Scientist: A lone tyrosine sits among acidic and hydrophobic residues at this site on an acyl carrier protein from Microbacteriaceae. The binder is an antibody Fv.

Target: MTDVLLALKRIISTYSDLPSERVGEASTLAELDVDSIFAVELILEIEQLFGVRLSLDEIVADETLGMLADRIINHS

Starting binder: VH: QVQLQQSGPELVRPGASVKISCKASGYPIEYRPMNWVKQRPGQGLEWIGWILDKLGETKYNEKFKGKATLTVDKSSSTAFMQLSSLTSEDSAVYFCATYRLGRMAYWGQGTTVTVSS VL: DIVMTQAAFSNPVTLGTSASISCRSSKSVVDSNGKTQLYWYLQRPGQSPQLLIYRVSNLESGVPDRFSGSGSGTDFALRISRVEAEDVGVYYCGQLLEYPPTFGTGTKLELK

Computed backbone of the complex, before any changes:
Amino acid sequence: MTDVLLALKRIISTYSDLPSERVGEASTLAELDVDSIFAVELILEIEQLFGVRLSLDEIVADETLGMLADRIINHS
Amino acid sequence: QVQLQQSGPELVRPGASVKISCKASGYPIEYRPMNWVKQRPGQGLEWIGWILDKLGETKYNEKFKGKATLTVDKSSSTAFMQLSSLTSEDSAVYFCATYRLGRMAYWGQGTTVTVSS
Amino acid sequence: DIVMTQAAFSNPVTLGTSASISCRSSKSVVDSNGKTQLYWYLQRPGQSPQLLIYRVSNLESGVPDRFSGSGSGTDFALRISRVEAEDVGVYYCGQLLEYPPTFGTGTKLELK
Repeated sequence: MTDVLLALKRIISTYSDLPSERVGEASTLAELDVDSIFAVELILEIEQLFGVRLSLDEIVADETLGMLADRIINHS
Repeated sequence: QVQLQQSGPELVRPGASVKISCKASGYPIEYRPMNWVKQRPGQGLEWIGWILDKLGETKYNEKFKGKATLTVDKSSSTAFMQLSSLTSEDSAVYFCATYRLGRMAYWGQGTTVTVSS
Repeated sequence: DIVMTQAAFSNPVTLGTSASISCRSSKSVVDSNGKTQLYWYLQRPGQSPQLLIYRVSNLESGVPDRFSGSGSGTDFALRISRVEAEDVGVYYCGQLLEYPPTFGTGTKLELK
């Protein structure tokens, strides 16, 4: 829930070197510069944290961080 | 717990090829770019390239195109670098190194390749 | 290619004193998103390189906080506040802004 979104914000902030307040629930993955290489690594980070292995097509550039968090939650 | 274990030293003749390996443990090898780096005395560190198996992508330093070929066997969790047409300039220590979130965080112990003339 | 310039040797230092190692890039290593793609590595004798600092000033996990990084644009420094014997080795800066990634030729830290 909130914990998933917070963890996603931390991963993105660490990768992008942006303060976490600049990484919002409504931010799209494209706006956060999540390219295909980072998307593959993000799948692994999500699995490590939440035990959910997403497929690459479940990392959608036009979706927001909030939508990705919901997808992770609904996977479990 | 991520570890990269490289194959042992190689002594080879000019004109031959050599294939060195890098076994990854602690993560699925196909999900992170595996880099290869050359170190010669006095030359410092030179990046050769990387392979990201999940995307089927490789990237090479132009200097090493035609010299190095990078592959991954995910069933054995092992990355390989083949060096062809060896010369004395290829005598070096070669490292594998894994990217993690944009940085080369994990390094193998190095493989010494010696090309005897 | 971006050339990374380092002096081959630091000034010799006494244990417990501070040391500073400089690095200069031939062009800016700041990407279009404002990230500065400058990295520091230590290679101890007989060992592989160890990442110390990523993106100028971020300390890699497990690295002692006596290490710090600073700089901007093209001029960067690594500082060691209380040099210990285990800090002996060659320090490399590297850039990951452009392909190919490039490294400095290394600065050897020597104890007096």

Colleague: Structures and outcomes here are all computed, not measured. Numbering is sequential along each chain. HC and LC mark the binder's heavy and light chains, and unmarked residues are the target's. The template is the best design so far.

Scientist: Do HC tyrosine 27 to alanine, HC leucine 55 to phenylalanine and HC tyrosine 99 to tryptophan weaken the interaction?

Colleague: Yes, severely, the predictions say. In the template, HC Tyr27 rests on Leu44, HC Leu55 covers Ser36, Ile37 and Val40, and HC Tyr99 grazes Glu41. The variant has no dependable pose, so the cause is unclear.

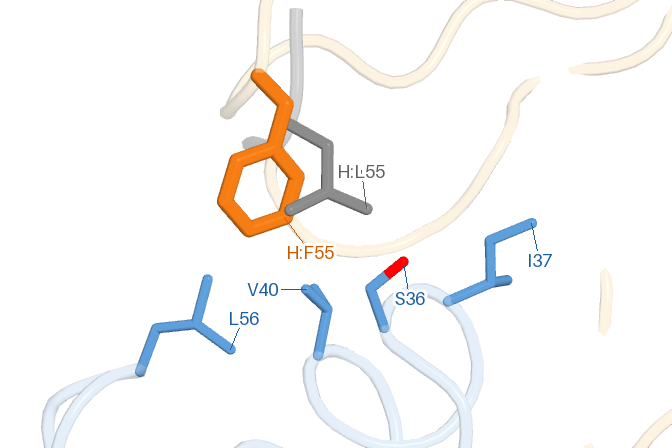
HC leucine 55 to phenylalanine, overlaid on the template's pose by Ser36, Ile37, Val40 and Leu56, with the old side chain gray, the new orange and the target blue. Here and below, any dashes link polar atoms that lie close in one sampled model; the text follows the consensus of the predictions, so the two can differ.

Scientist: Would HC lysine 54 to leucine with LC arginine 55 to methionine disrupt binding?

Colleague: Yes, predicted binding suffers badly, and placement becomes uncertain. HC Lys54 touches Val40, while LC Arg55, in CDR-L2, salt-bridges Asp17 and hydrogen-bonds to Thr14's backbone. Methionine can replace neither bond.

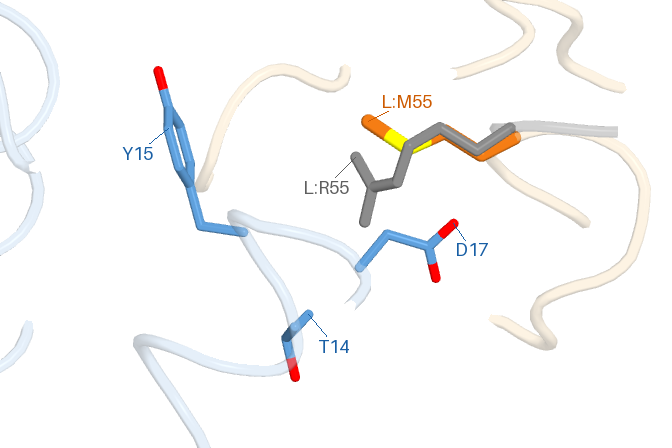
LC arginine 55 to methionine, near Thr14, Tyr15 and Asp17.

Scientist: Would HC glycine 102 to asparagine, LC asparagine 33 to arginine and LC arginine 55 to lysine hurt how it sticks?

Colleague: Yes, they're predicted to hurt. HC Asn102 gains packing on Tyr15, and LC Arg33 trades a hydrogen bond to Asp33 for a salt bridge and reaches Ser16. But LC Lys55 keeps Asp17 without the Thr14 bond, and HC Leu101 loses Phe38. Those losses may outweigh the gains.

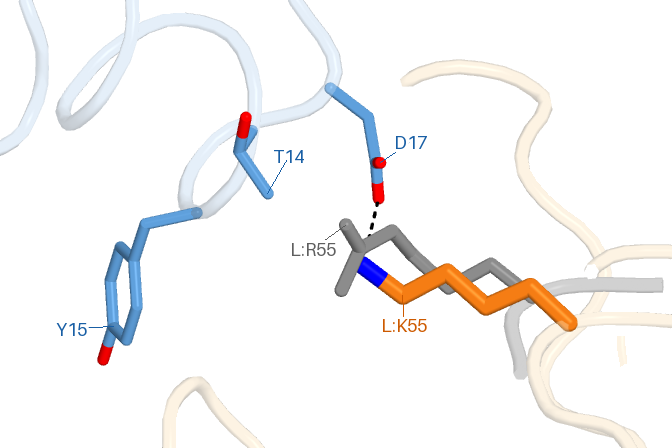
LC arginine 55 to lysine, near Thr14, Tyr15 and Asp17.

Scientist: Do HC arginine 32 to glutamate and HC tyrosine 99 to phenylalanine weaken the interaction?

Colleague: Yes, sharply in the model, leaving no credible pose. HC Arg32, in CDR-H1, pairs with Glu41 and Glu45, so a glutamate there plausibly meets repulsion.

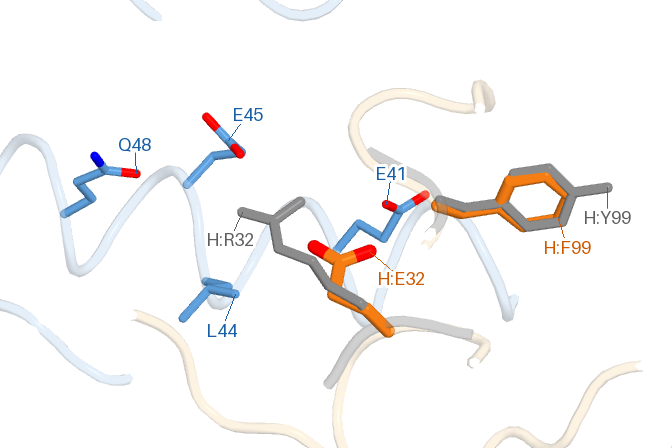
HC arginine 32 to glutamate and HC tyrosine 99 to phenylalanine, overlaid on the template's pose by Glu41, Leu44, Glu45 and Gln48.

Scientist: Would HC proline 28 to leucine with HC leucine 52 to phenylalanine disrupt binding?

Colleague: Yes, heavy disruption is expected, with no settled arrangement. HC Pro28 lies against Leu44, and HC Leu52, in CDR-H2, against Ile37. Both replacements stay hydrophobic, so shape or loop rigidity may matter.

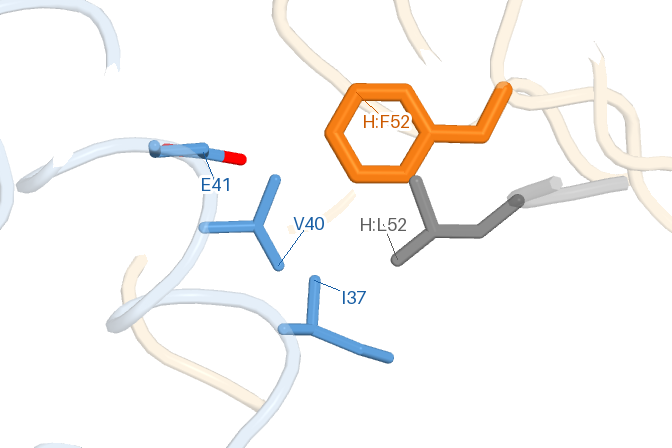
HC leucine 52 to phenylalanine, near Ile37, Val40 and Glu41.

Scientist: Would HC tyrosine 27 to tryptophan, HC arginine 100 to tyrosine and HC leucine 101 to methionine hurt?

Colleague: Yes, the predicted result is worse, and the pose is doubtful. In CDR-H3, tyrosine cannot reproduce HC Arg100's salt bridge to Glu45, and methionine may alter HC Leu101's fit against Tyr15 and Phe38.

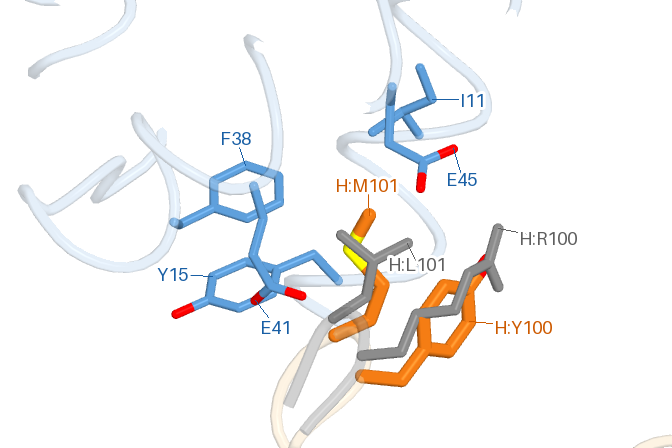
HC leucine 101 to methionine and HC arginine 100 to tyrosine, near Ile11, Tyr15, Phe38, Glu41 and Glu45.

Scientist: Do HC leucine 52 to tyrosine and LC lysine 35 to serine weaken the interaction?

Colleague: Yes, greatly, by prediction, and docking is unreliable. Another ring may crowd Ile37, while serine may fall short of Ser16 and Asp17, which LC Lys35 reaches from CDR-L1.

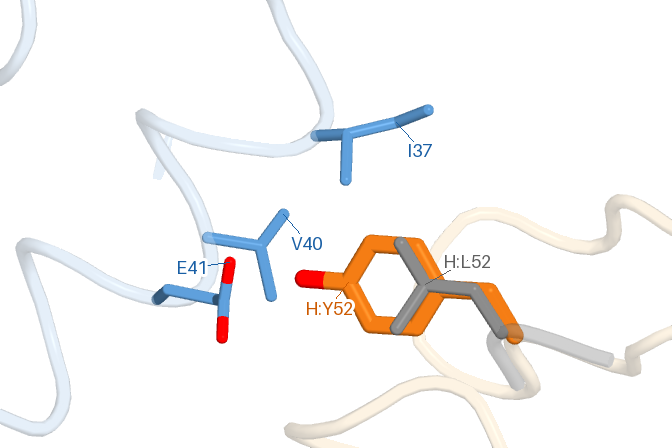
HC leucine 52 to tyrosine, overlaid on the template's pose by Ile37, Val40 and Glu41.

Scientist: Would HC arginine 32 to lysine with LC arginine 55 to leucine disrupt binding?

Colleague: Yes, modelled binding falls steeply, with no trustworthy pose. Lysine preserves the charge facing Glu41 and Glu45, though not arginine's shape, and leucine offers Asp17 no charge.

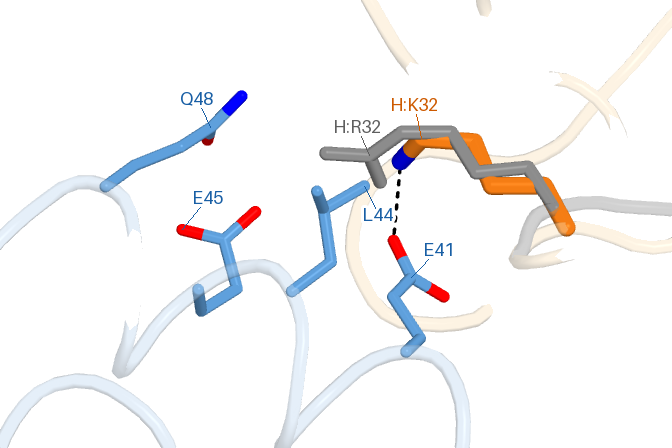
HC arginine 32 to lysine, near Glu41, Leu44, Glu45 and Gln48.

Scientist: Would HC proline 28 to isoleucine and HC tyrosine 31 to phenylalanine hurt?

Colleague: Yes, they're predicted to hurt a lot, and the complex is poorly defined. HC Tyr31 spreads over Val40, Ile43, Leu44 and Arg53. Phenylalanine removes only its hydroxyl, but losing the proline could also unsettle CDR-H1.

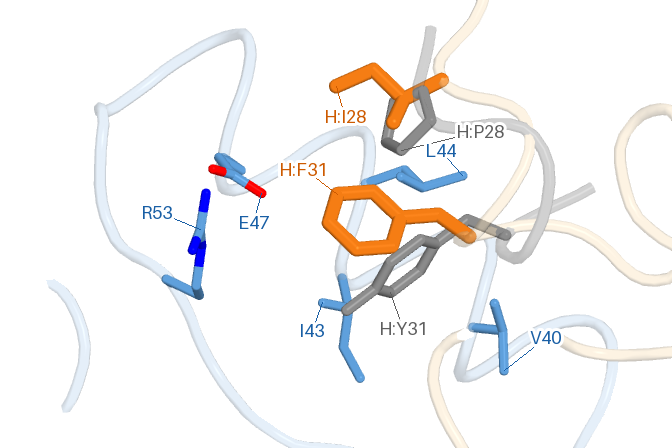
HC tyrosine 31 to phenylalanine and HC proline 28 to isoleucine, near Val40, Ile43, Leu44, Glu47 and Arg53.

Scientist: Do HC arginine 100 to tyrosine and LC arginine 55 to lysine weaken the interaction?

Colleague: Yes, the computed interaction is weaker. HC Tyr100 only brushes Glu41 and Glu45, and LC Lys55 shifts its backbone bond from Thr14 to Tyr15. The salt bridges from both positions vanish, a likely cost.

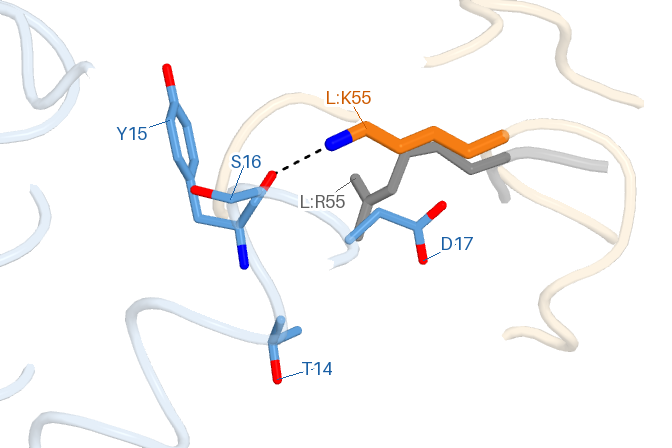
LC arginine 55 to lysine, near Thr14, Tyr15, Ser16 and Asp17.

Scientist: Would HC aspartate 53 to glutamate, LC asparagine 58 to lysine and LC proline 100 to arginine disrupt binding?

Colleague: No, they enhance predicted binding, and this becomes the template. LC Asn58 hardly reaches Asp17, whereas the longer, positive lysine salt-bridges it. The other mutations make no lasting contact, but LC Tyr99 gains a hydrogen bond to Asp35, so the credit may be shared.

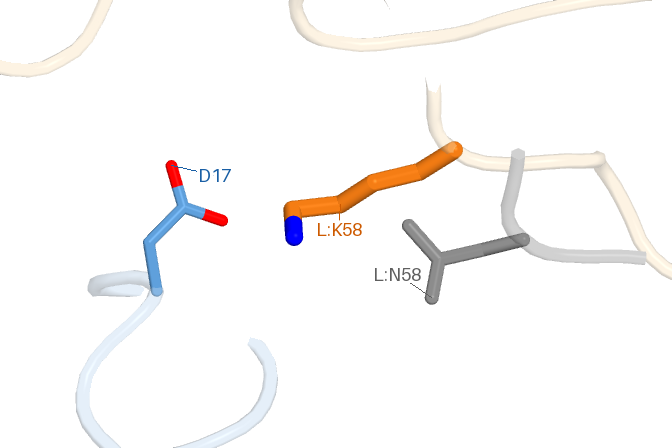
LC asparagine 58 to lysine, near Asp17.

Scientist: Would HC threonine 58 to serine and LC proline 101 to serine hurt?

Colleague: No, they should help, actually, and both carry forward. Neither position steadily touches the target, before or after. LC Tyr99 gains packing on Asp35, perhaps through a shift in CDR-L3, but the contacts explain little.

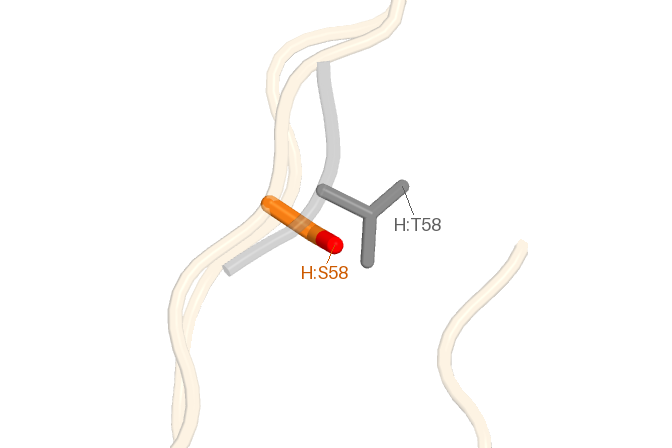
HC threonine 58 to serine, with no target residue close enough to draw.

Scientist: Do HC proline 33 to serine and LC arginine 55 to glutamate weaken the interaction?

Colleague: Yes, drastically in the prediction, with no clear binding mode. HC Pro33 normally meets Ile37, which suits a polar serine less, and LC Glu55 would put a negative charge beside Asp17.

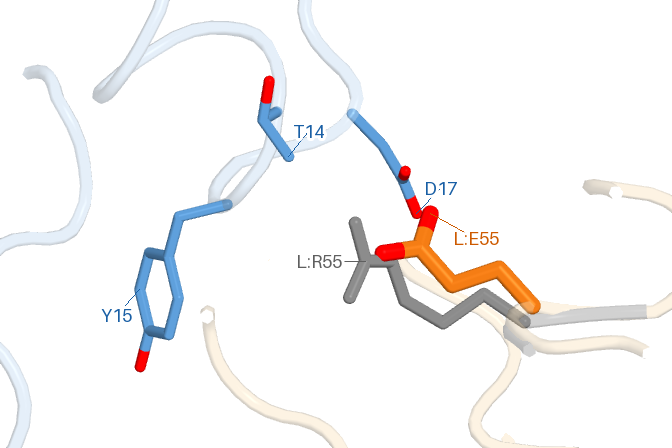
LC arginine 55 to glutamate, overlaid on the template's pose by Thr14, Tyr15 and Asp17.

Scientist: Would HC tyrosine 99 to threonine with HC glycine 102 to isoleucine disrupt binding?

Colleague: No, modelled binding improves, giving a new template. Both original residues only skim the target. Now HC Thr99 hydrogen-bonds to Glu41, and HC Ile102 nestles against Tyr15, Ile37 and Phe38 while its backbone bonds to Glu41. Filling that hydrophobic patch may more than offset HC Arg32's lost salt bridges.

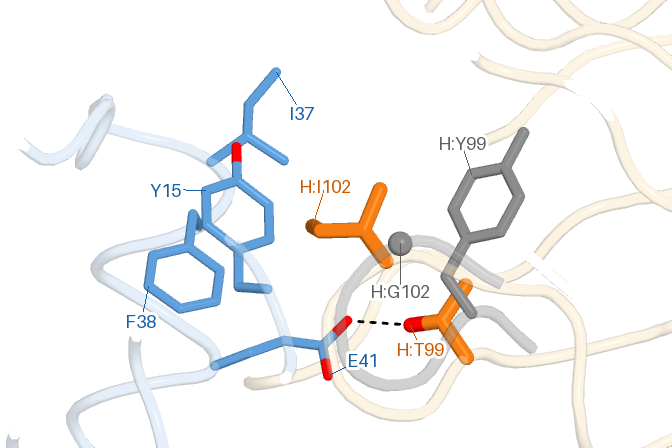
HC glycine 102 to isoleucine and HC tyrosine 99 to threonine, near Tyr15, Ile37, Phe38 and Glu41.

Scientist: Would HC proline 28 to isoleucine and HC leucine 101 to glutamate hurt?

Colleague: Yes, a large loss is predicted, with no convincing pose. HC Leu101 sits against Ile11, Phe38, Glu41 and Glu45, where glutamate would probably face both burial and repulsion. The proline is missing again, too.

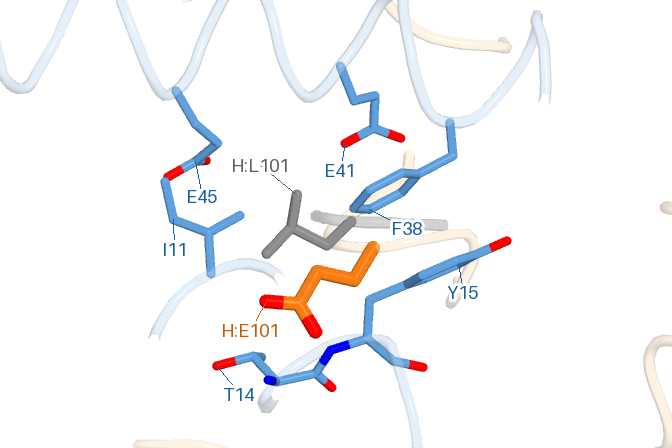
HC leucine 101 to glutamate, overlaid on the template's pose by Ile11, Thr14, Tyr15, Phe38, Glu41 and Glu45.

Scientist: Do HC tyrosine 31 to lysine and LC tyrosine 99 to glutamine weaken the interaction?

Colleague: Yes, the predicted interaction is far weaker. HC Lys31 gains a salt bridge to Glu47 but loses Val40, Ile43 and Arg53. LC Gln99 keeps Ile37 but drops the hydrogen bonds to Tyr15 and Asp35, and LC Lys58's salt bridge goes. Charge pairing seems a poor trade for those rings.

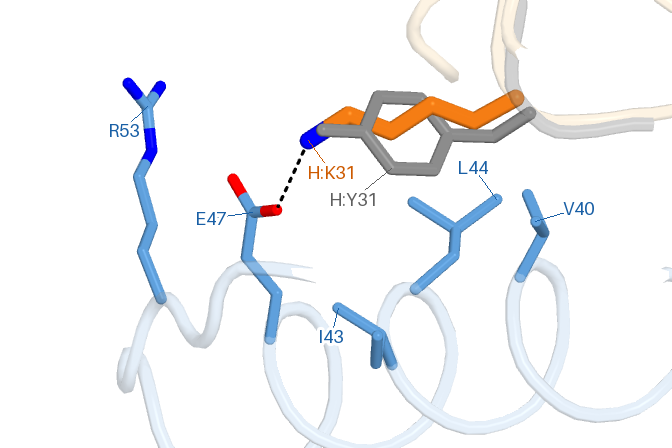
HC tyrosine 31 to lysine, near Val40, Ile43, Leu44, Glu47 and Arg53.

Scientist: Which design comes out best?

Colleague: The current template, predicted to bind far better than the start, with a well-defined interface. It carries HC Glu53, Ser58, Thr99 and Ile102, plus LC Lys58, Arg100 and Ser101.

Final binder: VH: QVQLQQSGPELVRPGASVKISCKASGYPIEYRPMNWVKQRPGQGLEWIGWILEKLGESKYNEKFKGKATLTVDKSSSTAFMQLSSLTSEDSAVYFCATTRLIRMAYWGQGTTVTVSS VL: DIVMTQAAFSNPVTLGTSASISCRSSKSVVDSNGKTQLYWYLQRPGQSPQLLIYRVSKLESGVPDRFSGSGSGTDFALRISRVEAEDVGVYYCGQLLEYRSTFGTGTKLELK

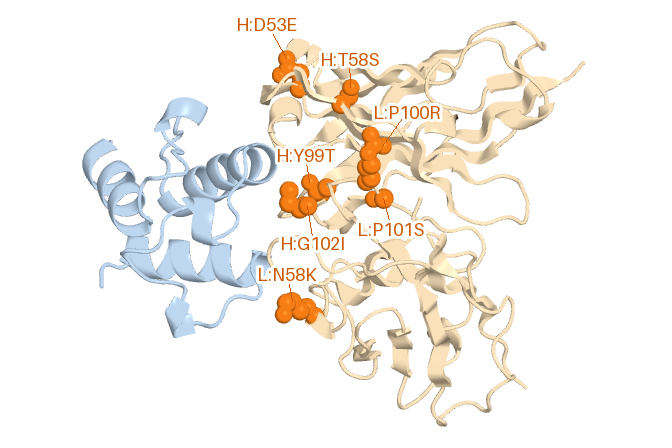
The whole final complex, target pale blue and binder pale orange, with side chains that differ from the start as orange spheres.

Scientist: So what does this target want?

Colleague: The predictions favor aliphatic HC Leu101 and Ile102 around Phe38, with their backbones and HC Thr99's hydroxyl bonding to Glu41. HC Pro28, Tyr31, Trp50, Leu52 and Leu55 cover the hydrophobic stretch from Ile37 to Leu44. Positive LC Arg55 and Lys58 pair with Asp17, LC Lys35 pairs with Asp33, and LC Tyr99 hydrogen-bonds to Tyr15 and Asp35.

They disfavor negative charges facing the target's acids, rings at HC position 52, and replacing HC Pro28, HC Tyr31 or LC Arg55. Because the mutations always come in groups, each single-position preference remains an inference.